Student: What chemical problem does this site on stage II sporulation protein E pose?

Tutor: It mixes charge and grease. A target helix sets glutamates among aromatic rings, with a strand's backbone nearby, so a binder faces charged, nonpolar and hydrogen-bonding surfaces at once. Every structure and outcome here is computed, with nothing measured in an assay.

Student: The target is: MNTDDKIKNLLIFSGTPSDSSEDFEYAEFFKNFVGKKIICGGSTASYISRELKIPIKMPNAKMSIDGLPPSFVMDGVNLVTEGVLTLSKAVEYLKTERVIGIDNPAGKLVEFLIDSDFISFVVGTGLNMNKINVLKLKSRKEIIDEIVLILQKKYSKKVSVQYIQ

The starting nanobody, numbered sequentially rather than by an antibody scheme, is: QVQLVESGGGLVQAGGSLRLSCAASGFIYDIFIMRWYRQAPGKEREWVAAIFAIQDGTYYADSVKGRFTISRDNAKNTVYLQMNSLKPEDTAVYYCNVRAQQGSSIAENYWGQGTQVTVSA

Backbone model:
């Protein structure tokens, strides 16, 4: 099988810029990225939807049964999930090598991660932490740092991560 | 010490061209975005163009599309702005901006001191 001509690039947006004047710039970058595209976070999906004029839709009535928030659909985006809870479950799957065949948003996220050659994360680190910390969860940055390390060390992926505020 | 030094500004007649350069020195960080902004007297600073390290994507404000081209030289950590078909409305101080990150730290914005561009009628 000749796959050398098909570099699999993945872009993941999670979190928003603190300065909303930058929303258009990041949304245009997201739109024009050549590869698969994932959004992890409701606020992230909202600003991309607004800037690109792409509505956020529920797929069908099926909801996750693993306690994870449901995923959504946006034209031109391969997966749209909730943020911290879904990313945290993805860490668990990556650590335990449960990376194929899991029918929930975190399982789908992990399948994209494992299928990709180059993975780029663009991560907002803004004020949403106060609400999420009430749920005793790690911050978005902490979870993404862990994912990046696991992908690099355990799965030998090429990973770029940019944290913005 | 991180420094951004703009050059290439000056006085030019309408319809003319200038090429701005911004050299980044002291960067041992991962550069994510290199940008140009401008500020005319009495106006707010406005975004002009950006180039992303990821896939070298370039993006422009509507007011400059088709006239301005942003590019970079990774070996020199330098970003350029080629400005063609200049108009008096392009008169401003042009600022270089770089968003760069060290390891897993939060990316920071770095600003140059600016270079004056004046377009005479």
């Amino acid at each position: 099988m000749n796959t050398d001509d098909k570099i699999k690039n993945l872009l993941i947006f999670s979190g928003t810029p603190s300065d909303s004047s930058e929303d258009f710039e990041y949304a245009e970058f997201f739109k024009n990225f050549v590869g698969k595209k994932i959004i992890c976070g409701g606020s992230t999906a909202s600003y991309i939807s607004r800037e690109l004029k792409i509505p956020i839709k529920m797929p069908n009535a099926k909801m996750s049964i693993d306690g994870l928030p449901p995923s959504f659909v946006m034209d031109g985006v391969n997966l749209v999930t909730e943020g911290v809870l879904t990313l945290s479950k993805a860490v668990e799957y990556l650590k335990t090598e449960r990376v194929i065949g899991i029918d929930n948003p975190a399982g789908k996220l992990v399948e994209f991660l494992i299928d990709s050659d180059f993975i780029s994360f663009v991560v907002g680190t803004g004020l949403n932490m106060n609400k999420i910390n009430v749920l005793k969860l790690k911050s978005r940055k902490e979870i993404i740092d862990e994912i990046v390390l696991i992908l690099q060390k355990k799965y030998s992926k090429k990973v770029s991560v940019q944290y913005i505020q | 010490q991180v420094q951004l030094v703009e050059s290439g500004g000056g006085l030019v007649q309408a319809g003319g061209s200038l090429r701005l350069s911004c050299a980044a020195s002291g960067f041992i960080y991962d550069i994510f975005i290199m940008r140009w902004y401008r500020q005319a007297p009495g106006k707010e600073r406005e975004w002009v163009a950006a180039i992303f390290a990821i896939q070298d994507g370039t993006y422009y404000a509507d007011s400059v599309k088709g006239r301005f081209t942003i590019s970079r030289d990774n070996a020199k950590n330098t970003v350029y702005l080629q400005m063609n078909s200049l108009k008096p409305e392009d008169t401003a101080v042009y600022y270089c901006n770089v968003r760069a990150q060290q390891g897993s730290s939060i990316a920071e914005n770095y600003w140059g001191q600016g270079t004056q561009v004046t377009v005479s009628a």

Is complex formation predicted to be favoured or disfavoured by R35I+Y59F+A107T in the binder?

Tutor: Strongly disfavoured, so the parent sequence stays. Binder R35 in CDR1 forms salt bridges with target E22 and E25, Y59 in CDR2 lies against target E28, F29 and N32, and A107 in CDR3 pairs backbones with target Y163. The variant has no reliable pose. Lost charge is a plausible cause, but this round cannot separate the mutations.

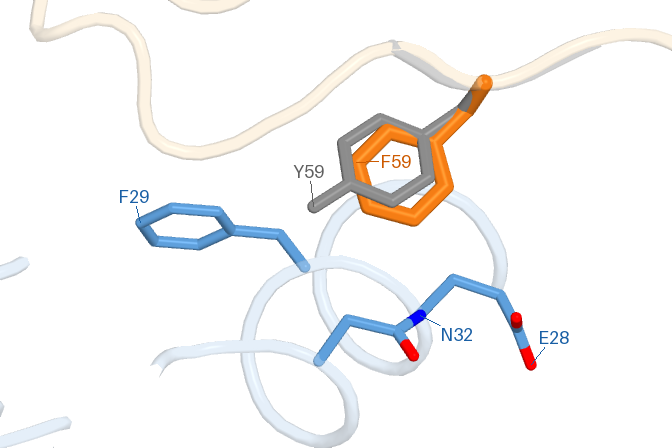
Y59F overlaid on the parent pose by target E28, F29 and N32, with the old side chain gray, the new one orange and target residues blue. Throughout, dashed lines are the polar contacts of just the one model drawn; the discussion ignores those that don't recur across predictions.

Student: Is D30R+F32L+R99K likely to strengthen binding?

Tutor: Yes, the prediction improves, and this becomes the parent sequence. In CDR1, binder R30 grazes target S160, V161 and Q162, where D30 had no steady partner, and L32 rests on target Q162 as F32 did. In CDR3, K99 keeps the salt bridge to target E22 but gives up arginine's contacts with target Y26 and I164. Binder W47 and N109 gain hydrogen bonds to target E25 and E22 respectively, while binder Q101 and S104 lose theirs. No single mutation can take the credit.

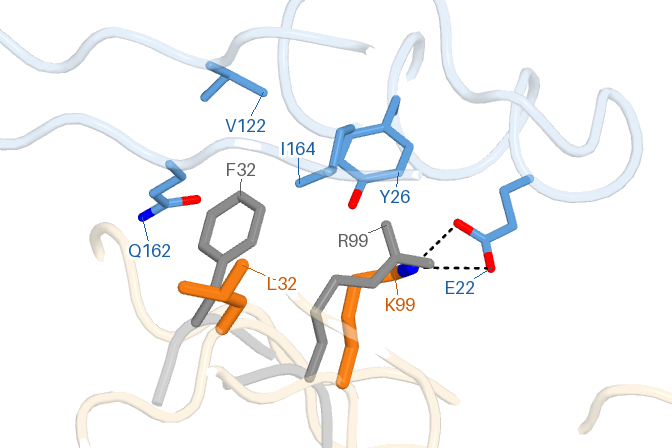
R99K and F32L with target E22, Y26, Q162 and I164.

Student: In which direction does F52S push predicted binding?

Tutor: Sharply downward. Binder F52 in CDR2 lies against target E25, Y26 and F29, and with serine no credible pose emerges. A small polar group presumably cannot cover that aromatic patch.

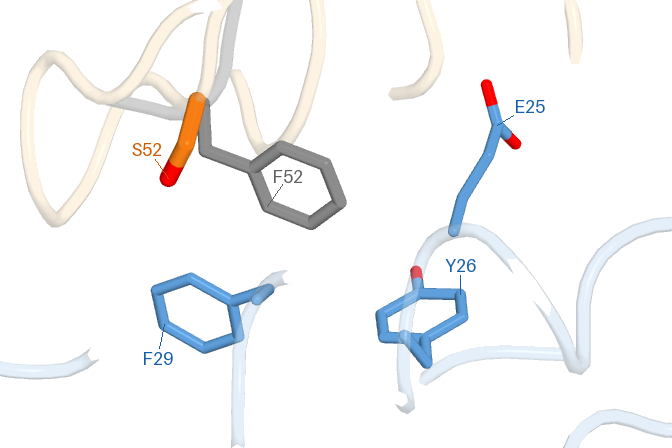
F52S overlaid on the parent pose by target E25, Y26 and F29.

Student: Does modelled binding survive R35Y intact?

Tutor: No, it weakens greatly, and the binder finds no dependable placement. Tyrosine can donate a hydrogen bond but has no positive charge, so it probably cannot replace arginine's salt bridges to target E22 and E25.

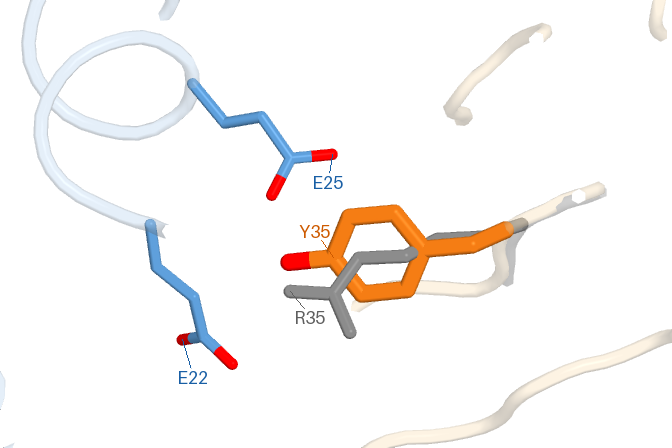
R35Y overlaid on the parent pose by target E22 and E25.

Student: Does the prediction favour or disfavour the complex with I33V?

Tutor: It favours it, and V33 joins the parent sequence. Binder I33 in CDR1 presses on target Y26, whereas valine only brushes it. New hydrogen bonds link binder Y37 to target E25, and binder K99 and A107 to the backbone of target Q165. Trimming one carbon may let the neighbours settle more comfortably.

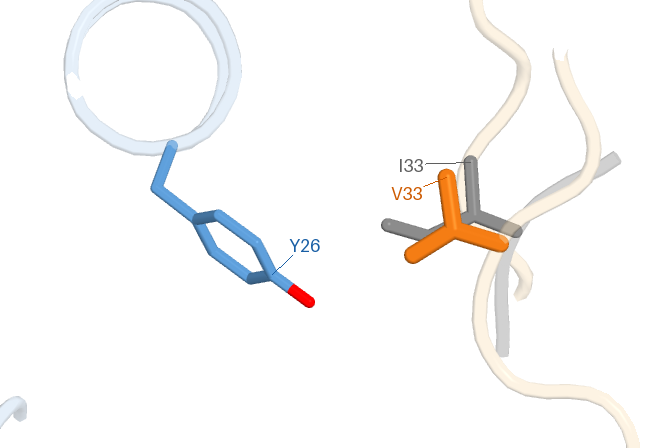
I33V beside target Y26.

Student: Is Y29P expected to strengthen binding?

Tutor: Yes, likely, and it is carried forward. Neither residue at binder position 29 steadily touches the target, so direct contacts do not explain this. Proline may restrict the shape of CDR1. Elsewhere, binder Q101 regains hydrogen bonds to the backbone of target V161 and Y163, and binder S104 regains its bond to target K141. The bonds to target Q165 disappear, as does a contact between binder I54 and target Q162.

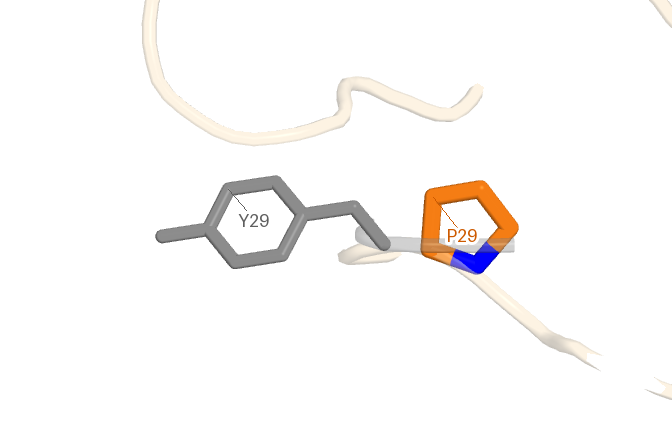
Y29P, with no target residue close enough to draw.

Student: Which way does R35K+F52N+I106R move predicted binding?

Tutor: Far downward, with no trustworthy pose. The mutations shorten the cation facing target E22 and E25, remove the ring against target Y26 and F29, and put a charge where binder I106 in CDR3 nestles against target T125, Y163 and Q165. Losing the ring might suffice, given F52S, but the effects are entangled.

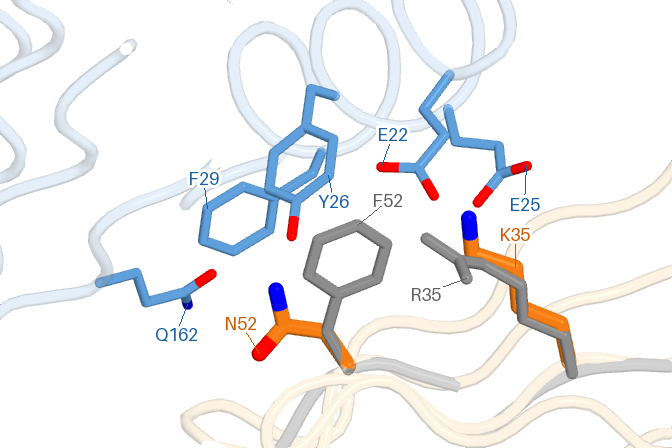
R35K and F52N overlaid on the parent pose by target E22, E25, Y26 and F29.

Student: Does predicted binding come through V33W intact?

Tutor: No, it weakens. Tryptophan leans on target E25 and Y26, where valine just skims Y26. However, binder R35 loses its packing against target E22 and E25, and binder W47 loses its hydrogen bond to target E25. Since valine also beats isoleucine, bulk here seems to crowd more useful interactions.

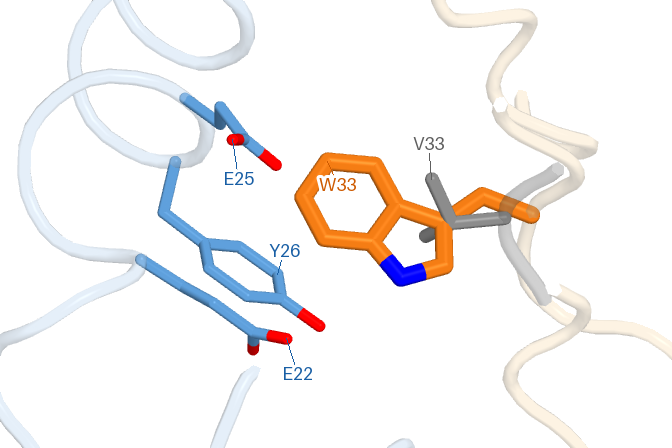
V33W with target E22, E25 and Y26.

Student: Is complex formation computed to be favoured or disfavoured by R35K+K99I+S105G?

Tutor: Heavily disfavoured, with no convincing pose. Binder R35 and K99 both form salt bridges to target E22, and K99 by now also lies against target Y26 and I164. One cation is shortened and the other removed, while glycine may loosen CDR3 where binder S105 grazes target Y163. Poorer charge pairing is plausible, though lysine at 35 is not judged alone.

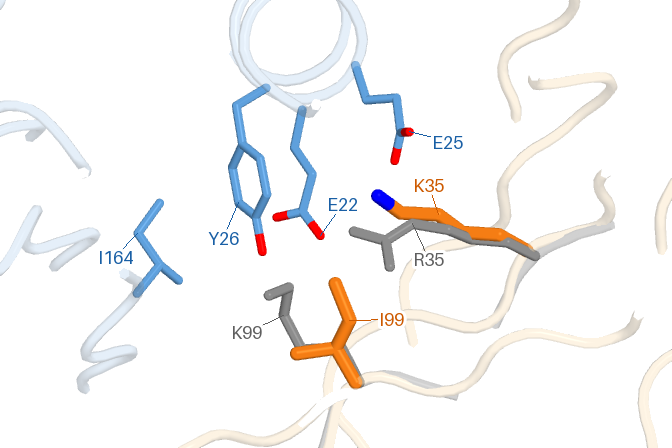
R35K and K99I overlaid on the parent pose by target E22, E25, Y26 and I164.

Student: Is L32Q+I54Y+Q55A likely to strengthen binding?

Tutor: No, it is predicted to weaken it severely, leaving the pose uncertain. In the parent sequence, binder L32 rests on target Q162. In CDR2, I54 fits against target F29 and F33, while Q55 touches target F33 and V34 and hydrogen-bonds to the latter's backbone. Alanine cannot make that side-chain bond and tyrosine may be too large, but the blame cannot be divided.

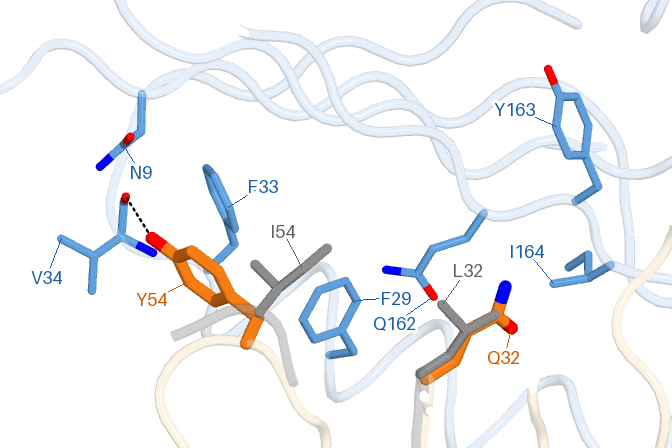
I54Y and L32Q with target F29, F33, V34 and Q162.

Student: In which direction does S104F push modelled binding?

Tutor: Nowhere much, so the parent sequence keeps serine. Binder position 104 in CDR3 bonds to target K141 through its backbone, which either residue can do. Phenylalanine adds packing against target D145, V148, L149 and Y163, and the contacts do not explain why that brings no gain.

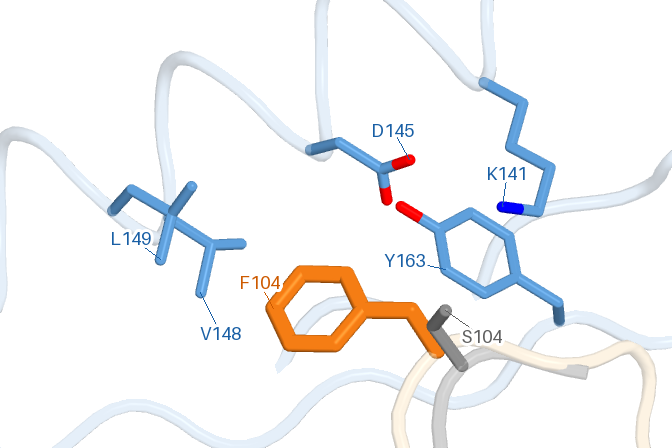
S104F with target K141, D145, V148, L149 and Y163.

Student: Does predicted binding survive R35P intact?

Tutor: No, it falls steeply, and no reliable pose remains. Proline cannot form salt bridges to target E22 and E25, and it may also distort the binder's strand. Together with the tyrosine result, this suggests that the position needs arginine's charge, and perhaps its reach.

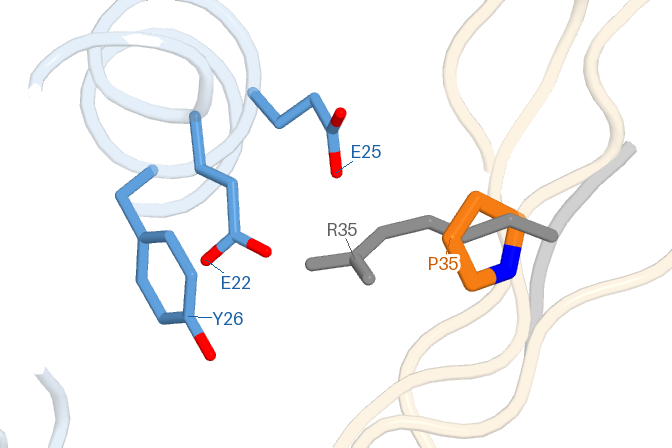
R35P overlaid on the parent pose by target E22, E25 and Y26.

Student: Is the modelled complex favoured or disfavoured by F52I?

Tutor: Strongly disfavoured. Isoleucine still touches target F29 but lets go of target E25 and Y26. Binder K99 also parts from target Y26, and binder N109 loses its bond to target E22, although binder I54 picks up target S120. With serine also faring badly, the position appears to need a broad ring, beyond mere hydrophobicity.

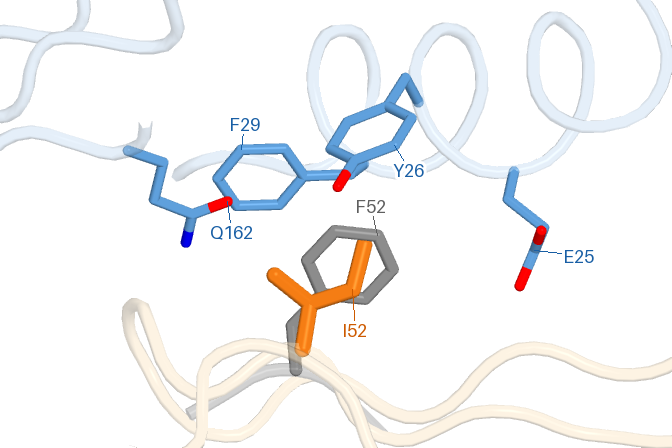
F52I with target E25, Y26 and F29.

Student: Is A107M expected to strengthen binding?

Tutor: No, it probably weakens it greatly, and the binder has no dependable pose. Binder A107 hydrogen-bonds to target Y163 backbone to backbone. Methionine has the same backbone, so I infer that its longer side chain obstructs the close approach. That would also fit the earlier variant containing A107T.

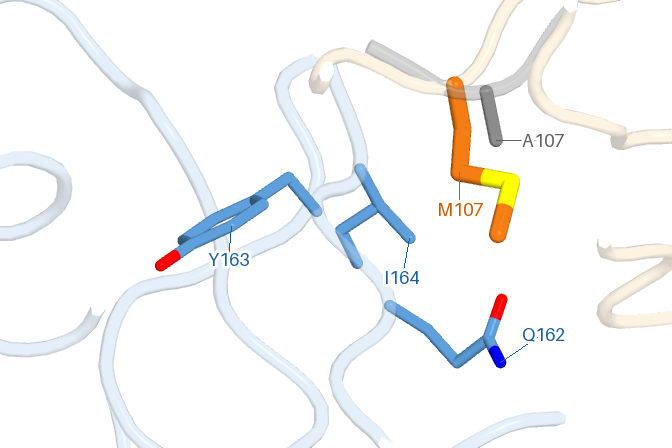
A107M with target Q162, Y163 and I164.

Student: Which way does Y59F alone push predicted binding?

Tutor: It stays about put, and tyrosine is retained. Both rings lie against target E28, F29 and N32, so the hydroxyl seems dispensable. That suggests the first round's loss came from R35I, A107T or both, although the parent sequence differed then.

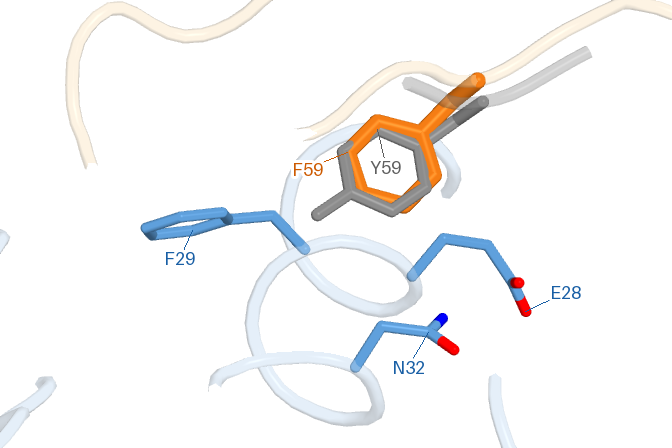
Y59F with target E28, F29 and N32.

Student: Which design is best overall?

Tutor: The one carrying Y29P+D30R+F32L+I33V+R99K. Its predicted binding is far better than the starting nanobody's, and its modelled interface is confident.

Its sequence is: QVQLVESGGGLVQAGGSLRLSCAASGFIPRILVMRWYRQAPGKEREWVAAIFAIQDGTYYADSVKGRFTISRDNAKNTVYLQMNSLKPEDTAVYYCNVKAQQGSSIAENYWGQGTQVTVSA

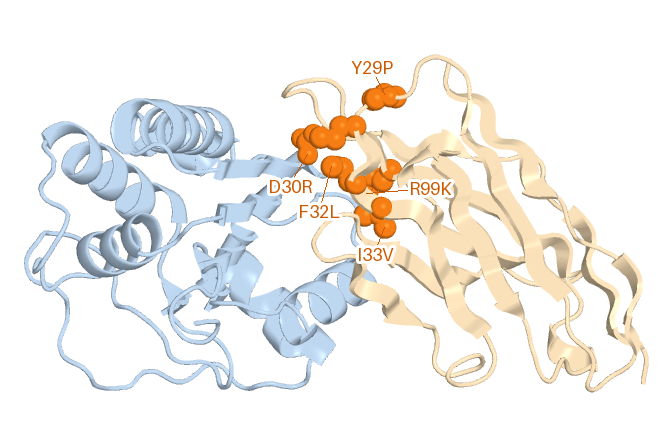
The whole final complex, with the target pale blue, the binder pale orange and side chains that differ from the start as orange spheres.

Student: What does this target want from a binder?

Tutor: The predictions favour positive charge facing target E22 and E25, supplied by binder R35 and K99 and surrounded by hydrogen bonds from binder Y37, W47 and N109. They favour phenylalanine at binder position 52 against target Y26 and F29, with either tyrosine or phenylalanine at 59. Binder I54 and Q55 cover target F33 and V34, though neither is varied alone. Along the target strand, the best design uses backbone bonding from binder R30, Q101 and A107.

Small side chains are preferred at binder positions 33 and 107, and proline at 29, while extra packing at 104 earns nothing evident. The predictions advise against removing the charge at 35, losing the ring at 52, or adding bulk at 33 or 107.